The starting design is an antibody Fv, with a heavy chain (HC) and a light chain (LC), modelled against an ethanolamine utilization protein from Oscillospiraceae. Nothing here is tested at the bench: every structure and every change in binding is a computed prediction.

Target sequence: MRLEWRGRTLVITWLPVGAMGRLAAMAPASPGETEVLAALLAGARVCLERKALEYRLYRRTAPPSIYRRCLALERQLREMGICVAGTGGR

Starting design: VH: QVQLVQSGAEVKKPGSSVKVSCKASGYSFILSMLSWVRQAPGQGLEYLGYILPLFGTKNYNEKFKGRVTITADKSTSTAYMELSSLRSEDTAVYYCARYPLAGYSEEDSMVWGQGTMVTVSS VL: DVVMTQSPLSLPVTLGQPASISCRSSQSLVLSDGDNELNWFQQRPGQSPRRLIYKASIRASGVPDRFSGSGSGTDFTLKISRVEAEDVGVYYCMQDVSSSITFGQGTKLEIK

A model of the two together, with the target as the first chain:
């Protein structure tokens, strides 16, 4: 996954499917995943650009069941406090 | 009460380095963003860089890349800014400033240190 | 980097009259949650800066209600409804949306 601090906001610029699942489970496996969870716990703003979501590359190819699980994981990240934005620039 | 107390004024020769300290008290140092800003005589405010002590993450203004080093000592709640290869145009008041990481309560407002005058002359 | 442009740079005002300071950013300061991350600072002669306004329009604690902020996106305004003698100083806008913090050039407010 790729991260960038913009002021007091941590921005996730690339989120692989595996990392998405590990964040949602509170089970980090990398320094970046640990940093995201620590930032959320510290009350910092954490944002994710929609284009950063790897699973969306598979919208046309993935079987509906696994794709729906990815949609549910994205929803869970929003409930954990991650702000999911469009392609930015609005 | 949150306070930032900076080290005393310094007079330096061109080509030397200066290290300014900023000691925080009254609130959590680790849950903060610490910024460094300078102001040359009669001039506006100029950003140098910041550190996030919880993560060790740093950002520097590209104008100063290679000359500025920002560090933090969590055990003493103290941030440091070191500027190397000093020139006469680096003569300025240097400020540290603190923001809490939590953005949903801005009543813990940004706090500035008292400033440290650094004079660079032959 | 986000460029912050203030106008005017010098603002002589008669006591009791209103004052208005403009700030324009080269990029939108709106975060994904709808907040504008625009700050206004006051620096009195010989003092450290202090924050007056955050999130474009919210007065910081202890700031008199004669100070107000407005604007959205790229265009922002600080207003003082009636200038008092203690308002002398330099006013800065600042953004902290991008990876680098940037300030406007400053507006020097003076009493005529």
């Amino acid at each position: 996954m790729r991260l960038e601090w913009r002021g007091r906001t941590l921005v996730i610029t690339w989120l692989p499917v595996g990392a998405m699942g590990r964040l949602a489970a509170m089970a980090p496996a990398s320094p970046g995943e640990t940093e995201v969870l620590a930032a959320l716990l510290a009350g910092a703003r954490v944002c994710l650009e929609r284009k950063a979501l790897e699973y969306r590359l598979y919208r046309r190819t993935a079987p509906p069941s696994i794709y729906r699980r990815c949609l549910a994981l994205e929803r869970q990240l929003r409930e954990m406090g991650i702000c999911v934005a469009g392609t930015g620039g609005r | 009460q949150v306070q930032l107390v900076q080290s005393g004024a310094e007079v330096k020769k061109p080509g030397s380095s200066v290290k300014v300290s900023c000691k925080a008290s009254g609130y959590s140092f680790i849950l903060s963003m610490l910024s460094w800003v300078r102001q040359a005589p009669g001039q506006g405010l100029e950003y140098l860089g910041y550190i996030l002590p919880l993560f060790g993450t740093k950002n520097y203004n590209e104008k100063f890349k290679g000359r500025v080093t920002i560090t933090a000592d969590k055990s003493t709640s103290t941030a440091y800014m070191e500027l190397s290869s000093l020139r006469s145009e680096d003569t300025a008041v240097y400020y540290c400033a603190r923001y809490p990481l939590a953005g949903y309560s801005e009543e813990d407002s940004m706090v500035w240190g008292q400033g440290t005058m650094v004079t660079v002359s032959s | 980097d986000v460029v912050m442009t203030q106008s005017p740079l010098s603002l002589p005002v008669t006591l009791g009259q209103p004052a208005s300071i403009s700030c324009r950013s080269s990029q939108s300061l709106v975060l994904s949650d709808g907040d504008n991350e625009l700050n206004w600072f006051q620096q009195r002669p010989g003092q450290s800066p202090r924050r007056l306004i955050y999130k474009a329009s919210i007065r910081a604690s202890g700031v008199p209600d004669r100070f107000s902020g407005s604007g959205s996106g790229t265009d922002f305004t600080l207003k003082i409804s009636r200038v008092e003698a203690e308002d002398v100083g330099v006013y800065y806008c600042m953004q902290d949306v991008s990876s680098s913090i940037t300030f406007g050039q400053g507006t020097k407010l003076e009493i005529k």

Numbering runs sequentially along each chain, without an antibody scheme. Binder residues are marked HC or LC, and unmarked residues belong to the target.

HC L52, HC F55 and HC T57 in CDR-H2 gather around W5 on a target strand, and HC F55 also lies against a helix at E35, A38 and A39. CDR-H3 meets the loop residues R8 and G43. The light chain contributes charge: LC D33 and LC E37 form salt bridges with R45, and LC E37 also pairs with R8.

## Mutant 1: Larger aromatics

The HC L54->Y/LC V97->F variant's engagement with the target is predicted to remain steady. Both positions only graze the target, before and after, so the rings apparently find little to cover. The starting design is kept.

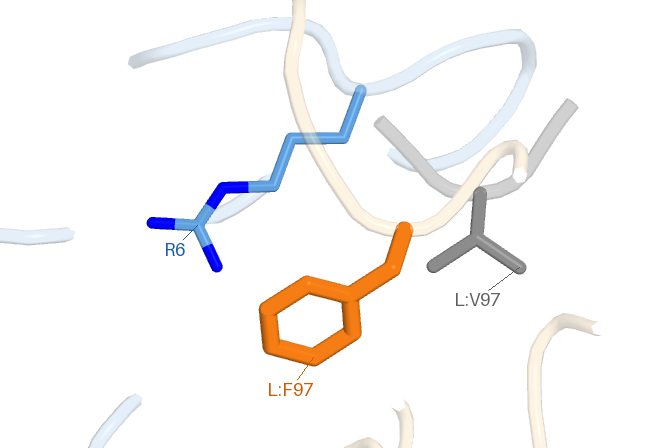
LC V97->F near R6, with the old side chain gray, the new one orange and the target blue. These views use one predicted model apiece and draw its polar contacts as dashes; the text follows the consensus of the predictions, so the two can differ.

## Mutant 2: Amides in CDR-H3

With HC A102->N/HC G103->Q/LC S98->A, the binder is expected to bind the target more avidly. Where glycine made scant contact, HC Q103 forms a main-chain hydrogen bond with G43, lies along R45 and hydrogen-bonds to it. HC N102 sits more loosely than the alanine did, and LC A98 keeps the backbone bond to G7. The glutamine is a plausible contributor, though it is not tested alone. All three replacements are carried forward.

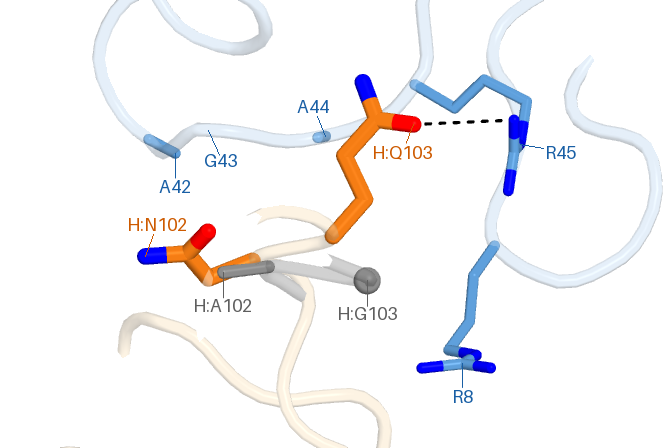
HC G103->Q and HC A102->N beside R8, G43 and R45.

## Mutant 3: Leucine and a charge reversal

The HC Q103->L/HC E107->K variant shows unchanged binding in the prediction. Leucine keeps the backbone bond to G43 and the packing against R45, suggesting that glutamine's hydrogen bond to R45 is dispensable. HC position 107 makes no lasting contact with either charge. Neither replacement is kept.

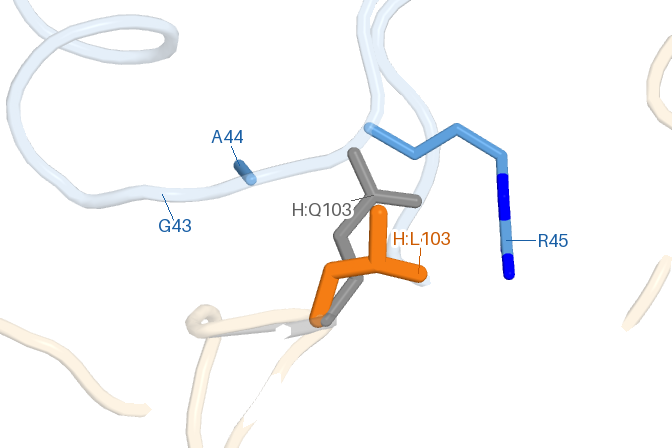
HC Q103->L beside G43, A44 and R45.

## Mutant 4: Smaller CDR-H3 residues

The HC Y99->Q/HC N102->A mutation is predicted to spare affinity for the target. Glutamine rests against R8 as tyrosine did, so a ring may be unnecessary there. Alanine settles onto G43, which asparagine only brushed. Mutant 2 remains the best design so far.

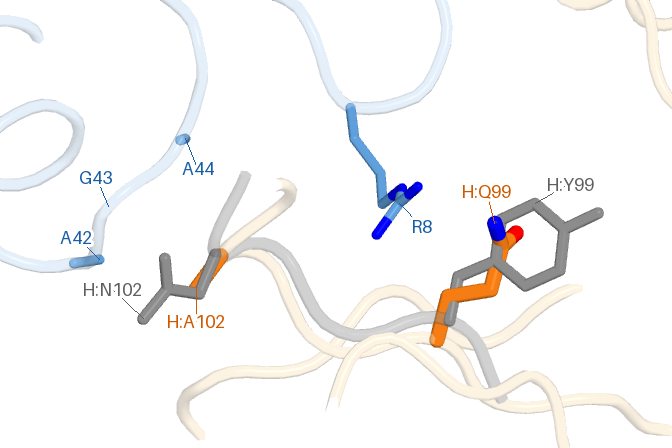
HC N102->A and HC Y99->Q with R8, A42, G43 and A44.

## Mutant 5: An isomer and a reversion

After HC L101->I/LC A98->S, the binder is expected to bind as before. Isoleucine keeps leucine's contact with W5 and adds A44, but HC F55 slips off W5 and A39, perhaps cancelling any gain. LC position 98 bonds to G7 through its backbone with either side chain. The pair is dropped.

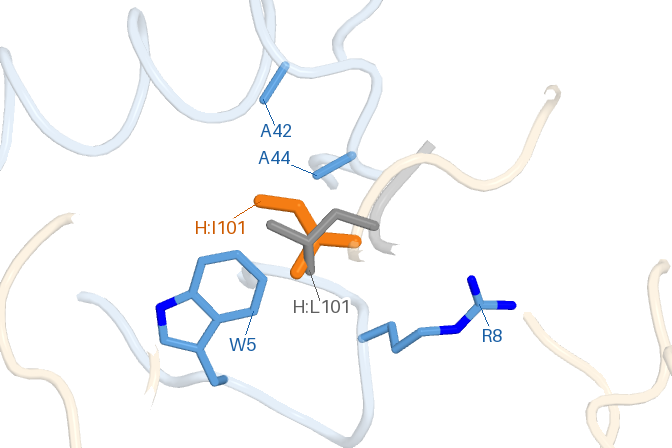
HC L101->I among W5, R8, A42 and A44.

## Mutant 6: Small polar side chains

The HC L52->T/HC Y104->S/LC L31->D variant's modelled engagement with the target fades sharply. The original residues cover W5, G43 and R45, respectively. The mutant cannot be placed reliably on the target, so there are no new contacts to read. Stripping nonpolar surface from several sites at once may be the cause, and the mutant is discarded.

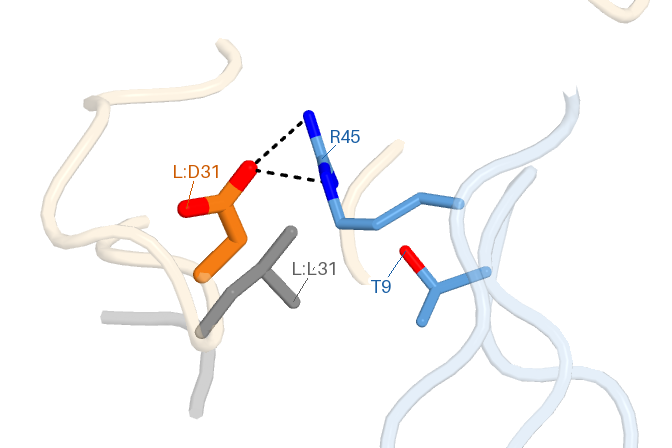
LC L31->D with T9 and R45.

## Mutant 7: Longer charged residues

With HC F55->R/LC D35->E, the binder is predicted to hold the target less avidly. Phenylalanine spans W5, E35, A38 and A39, whereas arginine retains only E35. The longer LC E35 loses the salt bridge that aspartate made with R45. Either that loss or a charge beside a largely nonpolar patch could be responsible. Mutant 2 stands.

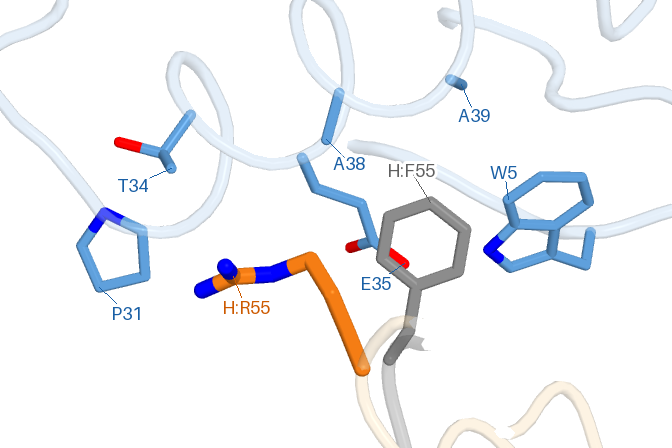
HC F55->R near W5, E35, A38 and A39.

## Mutant 8: Replacing two rings

The HC F55->V/HC Y99->H variant shows about the same computed binding. Histidine stays against R8. Valine, like arginine before it, retains only E35, while HC L54 moves onto A38. Losing the phenylalanine's contacts therefore seems insufficient to explain mutant 7. Neither replacement is adopted.

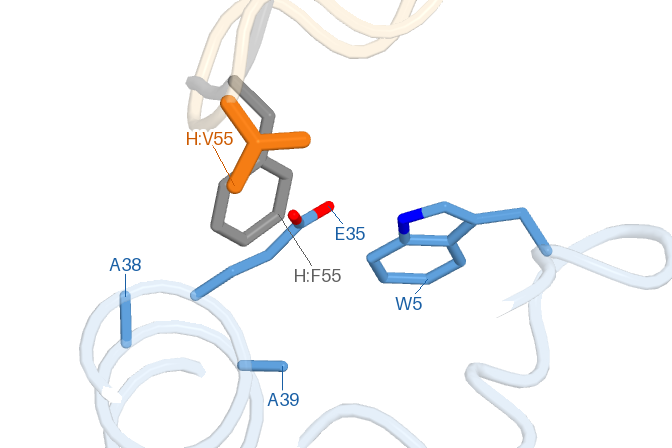
HC F55->V facing W5, E35, A38 and A39.

## Mutant 9: Moving an acid

The HC L52->V/HC Y99->D/LC D33->T mutation is expected to compromise affinity. Valine still touches W5, HC D99 adds a salt bridge to the packing on R8, and LC T33 trades the R45 salt bridge for contact with C83. HC F55 also leaves W5 and A39. No single cause stands out, but a new ion pair may not repay the cost of removing its charges from water. Mutant 2 is retained.

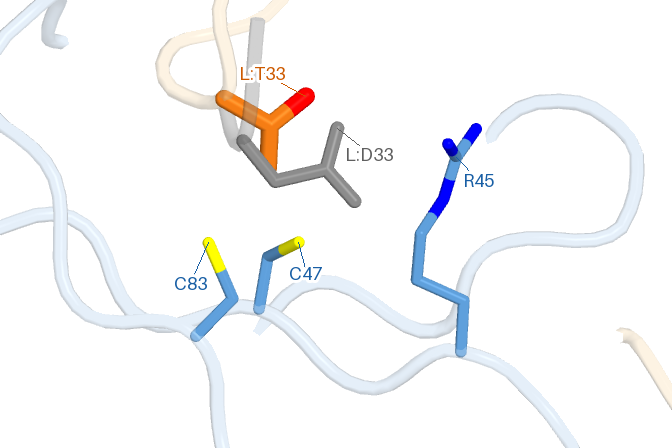
LC D33->T near R45, C47 and C83.

## Mutant 10: Both CDR1 loops

After HC M33->F/LC D33->N, the binder is predicted to bind tighter. Methionine reached only R8, while phenylalanine touches W5 too, and a flat ring is a good partner for both indole and guanidinium groups. LC N33 lies against R45 without the former salt bridge, and LC S32 gains a hydrogen bond to that arginine. Broader packing may explain the gain, though the replacements cannot be separated. This becomes the best design so far.

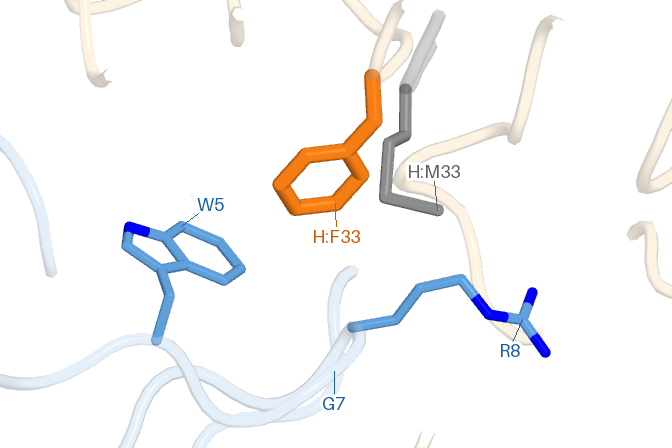
HC M33->F beside W5, G7 and R8.

## Mutant 11: Reshaping nonpolar residues

The HC L52->I/LC I101->F variant's engagement with the target is expected to intensify. HC I52 stays on W5. LC I101 had no stable contact, but phenylalanine reaches G7 and R8, and HC Y50 gains a hydrogen bond to the G7 backbone. Because glycine has no side chain, rings can approach it closely, and the pair may enclose this loop more snugly. Both replacements are carried forward.

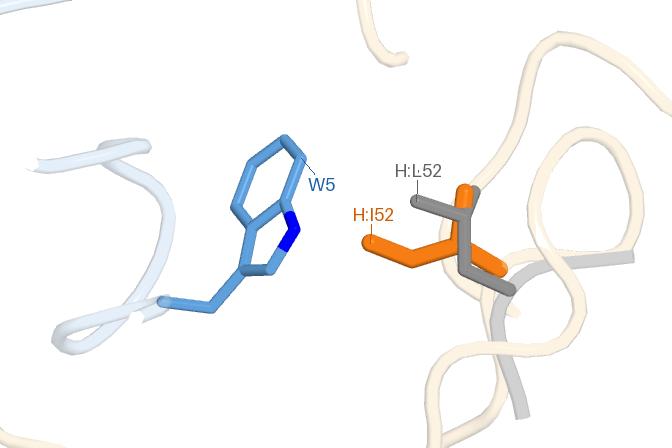
HC L52->I against W5.

## Mutant 12: Light-chain rings

With LC L31->H/LC V97->F, the binder is predicted to bind less avidly. Histidine stays on R45 and adds T9 and C47, while LC F97 makes a backbone bond to G7. However, both positions let go of R90, and hydrogen bonds vanish from HC Y50 to G7 and from LC S32 to R45 and V84. These losses seem to outweigh the additions, and mutant 11 stands.

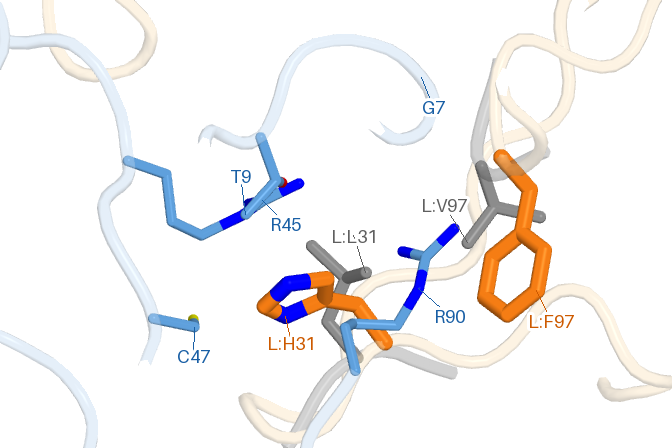
LC L31->H and LC V97->F with G7, T9, R45, C47 and R90.

## Mutant 13: Branched side chains

The HC N102->L/LC L31->I variant shows far poorer predicted binding. HC L102 still meets G43 and adds a backbone bond to R8, and LC I31 still covers R45 and R90. Elsewhere, HC Y50 loses its bond to G7 and LC F101 leaves R8, but the contacts do not explain so large a drop. The pair is discarded.

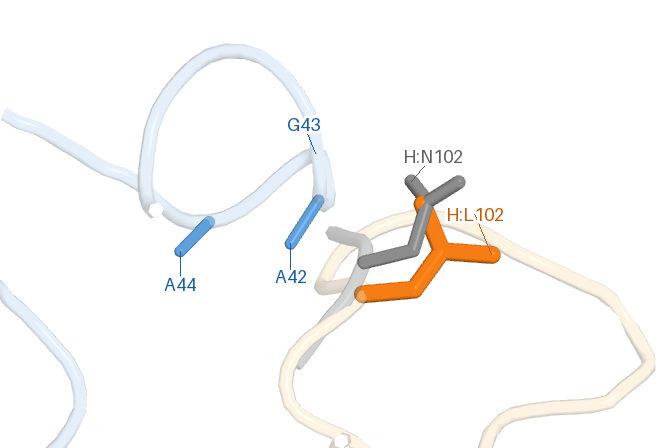
HC N102->L beside A42, G43 and A44.

## Mutant 14: Bulk in CDR-H3

The HC P100->W/HC L101->H mutation compromises modelled affinity. Tryptophan reaches W5, A42 and A44 but gives up proline's backbone bond to R8, and histidine loses leucine's hold on A42. The HC Y50 bond to G7 also goes. Proline restricts the backbone, so replacing it may disturb a useful loop shape. Mutant 11 is retained.

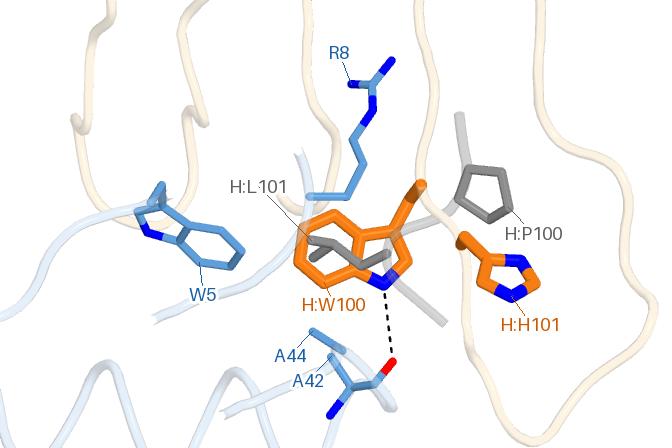
HC P100->W and HC L101->H among W5, R8, A42 and A44.

## Mutant 15: Methionine and tyrosine

After HC L101->M/LC V97->Y, the binder is expected to bind much as it did. Flexible methionine extends from A42 to W5 and A44, and LC Y97 adds a backbone bond to the existing R90 contact. Meanwhile, HC T57 loses its hydrogen bond to E35 and LC S32 releases V84 and A85. The trade appears even and is not adopted.

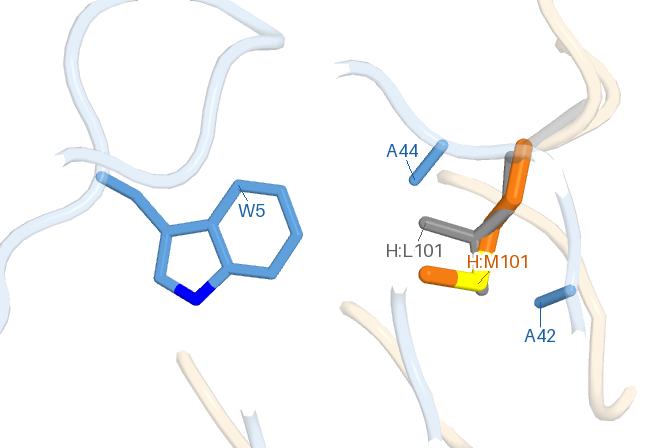
HC L101->M with W5, A42 and A44.

## Mutant 16: Alanine and proline

The HC N102->A/HC Q103->P variant's engagement with the target is predicted to fade. Alanine stays on G43, but proline loses both the backbone bond to G43 and the packing along R45. Proline has no backbone NH to donate, and the alanine was tolerated in mutant 4, so proline is the likelier cause. Neither is kept.

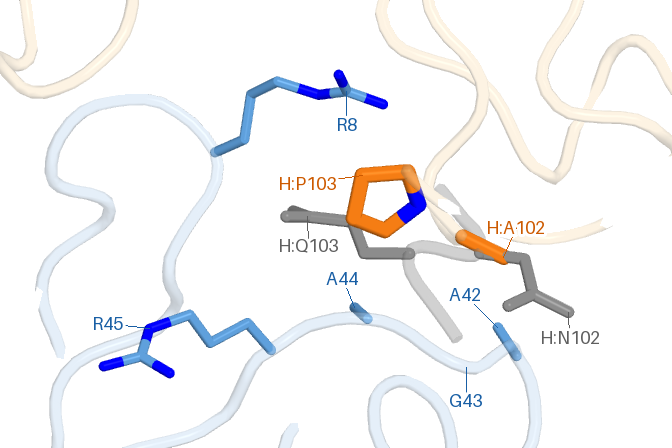
HC Q103->P and HC N102->A near R8, G43 and R45.

## Mutant 17: Replacing two asparagines

With HC N102->Q/LC N33->Y, the binder is expected to grip the target less avidly. Glutamine keeps the G43 contact. LC N33 only skimmed R45, whereas tyrosine hydrogen-bonds to T9 and R45 and lies against C47 and C83. Accommodating it may displace other residues, since HC Y50 and LC S32 lose their bonds to G7 and R45, respectively. The mutant is dropped.

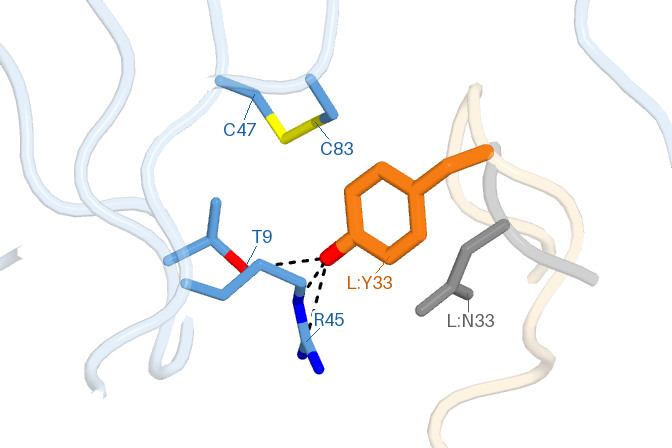
LC N33->Y among T9, R45, C47 and C83.

## Mutant 18: The flanks of CDR-L1

The LC S28->Y/LC E37->D variant shows essentially unchanged predicted binding. Tyrosine finds no lasting partner where serine brushed R90. Aspartate forms a salt bridge with R8, which glutamate only grazed, but LC L31 leaves R90 and LC S32 loses its bonds to R45 and V84, possibly offsetting it. Neither replacement is kept.

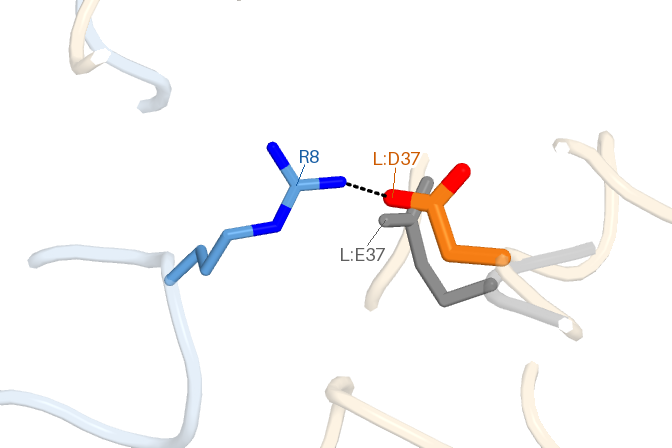
LC E37->D beside R8.

## What the target asks for

Mutant 11 is the best design overall, and it is predicted to bind far better than the start, with moderate confidence in its modelled interface. It carries HC M33->F/HC L52->I/HC A102->N/HC G103->Q and LC D33->N/LC S98->A/LC I101->F.

Final design: VH: QVQLVQSGAEVKKPGSSVKVSCKASGYSFILSFLSWVRQAPGQGLEYLGYIIPLFGTKNYNEKFKGRVTITADKSTSTAYMELSSLRSEDTAVYYCARYPLNQYSEEDSMVWGQGTMVTVSS VL: DVVMTQSPLSLPVTLGQPASISCRSSQSLVLSNGDNELNWFQQRPGQSPRRLIYKASIRASGVPDRFSGSGSGTDFTLKISRVEAEDVGVYYCMQDVASSFTFGQGTKLEIK

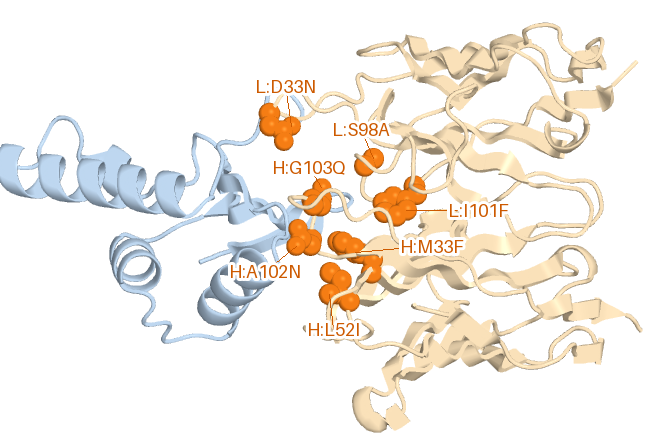
The final complex, with the target pale blue, the binder pale orange and side chains that differ from the start as orange spheres.

Because every mutant combines replacements, preferences at single positions are inferences. The predictions favor enclosing W5, G7 and R8 with aromatic and nonpolar side chains: phenylalanine at HC 33 and LC 101, and isoleucine at HC 52. LC D96 supplies a salt bridge to R8. The hydrogen bond from HC Y50 to G7 looks worth protecting, as it disappears in every derivative of mutant 11 predicted to bind worse.

Around G43 and R45, the predictions favor a CDR-H3 that retains HC P100, has a nonpolar residue at HC 101, and has glutamine or leucine at HC 103 to bond with the target backbone and lie along R45. On the light chain, LC L31 and the small, polar LC S32 hold R45 and R90, and an acid at LC 33 appears unnecessary.

The predictions tolerate glutamine or histidine at HC 99 and valine at HC 55. They disfavor combinations that put proline at HC 103, arginine at HC 55 or larger residues at HC 102, that replace LC L31, or that swap several packing residues for small polar ones. Extra contacts from a bulky side chain seem to help only when the hold on G7, R8 and R45 survives.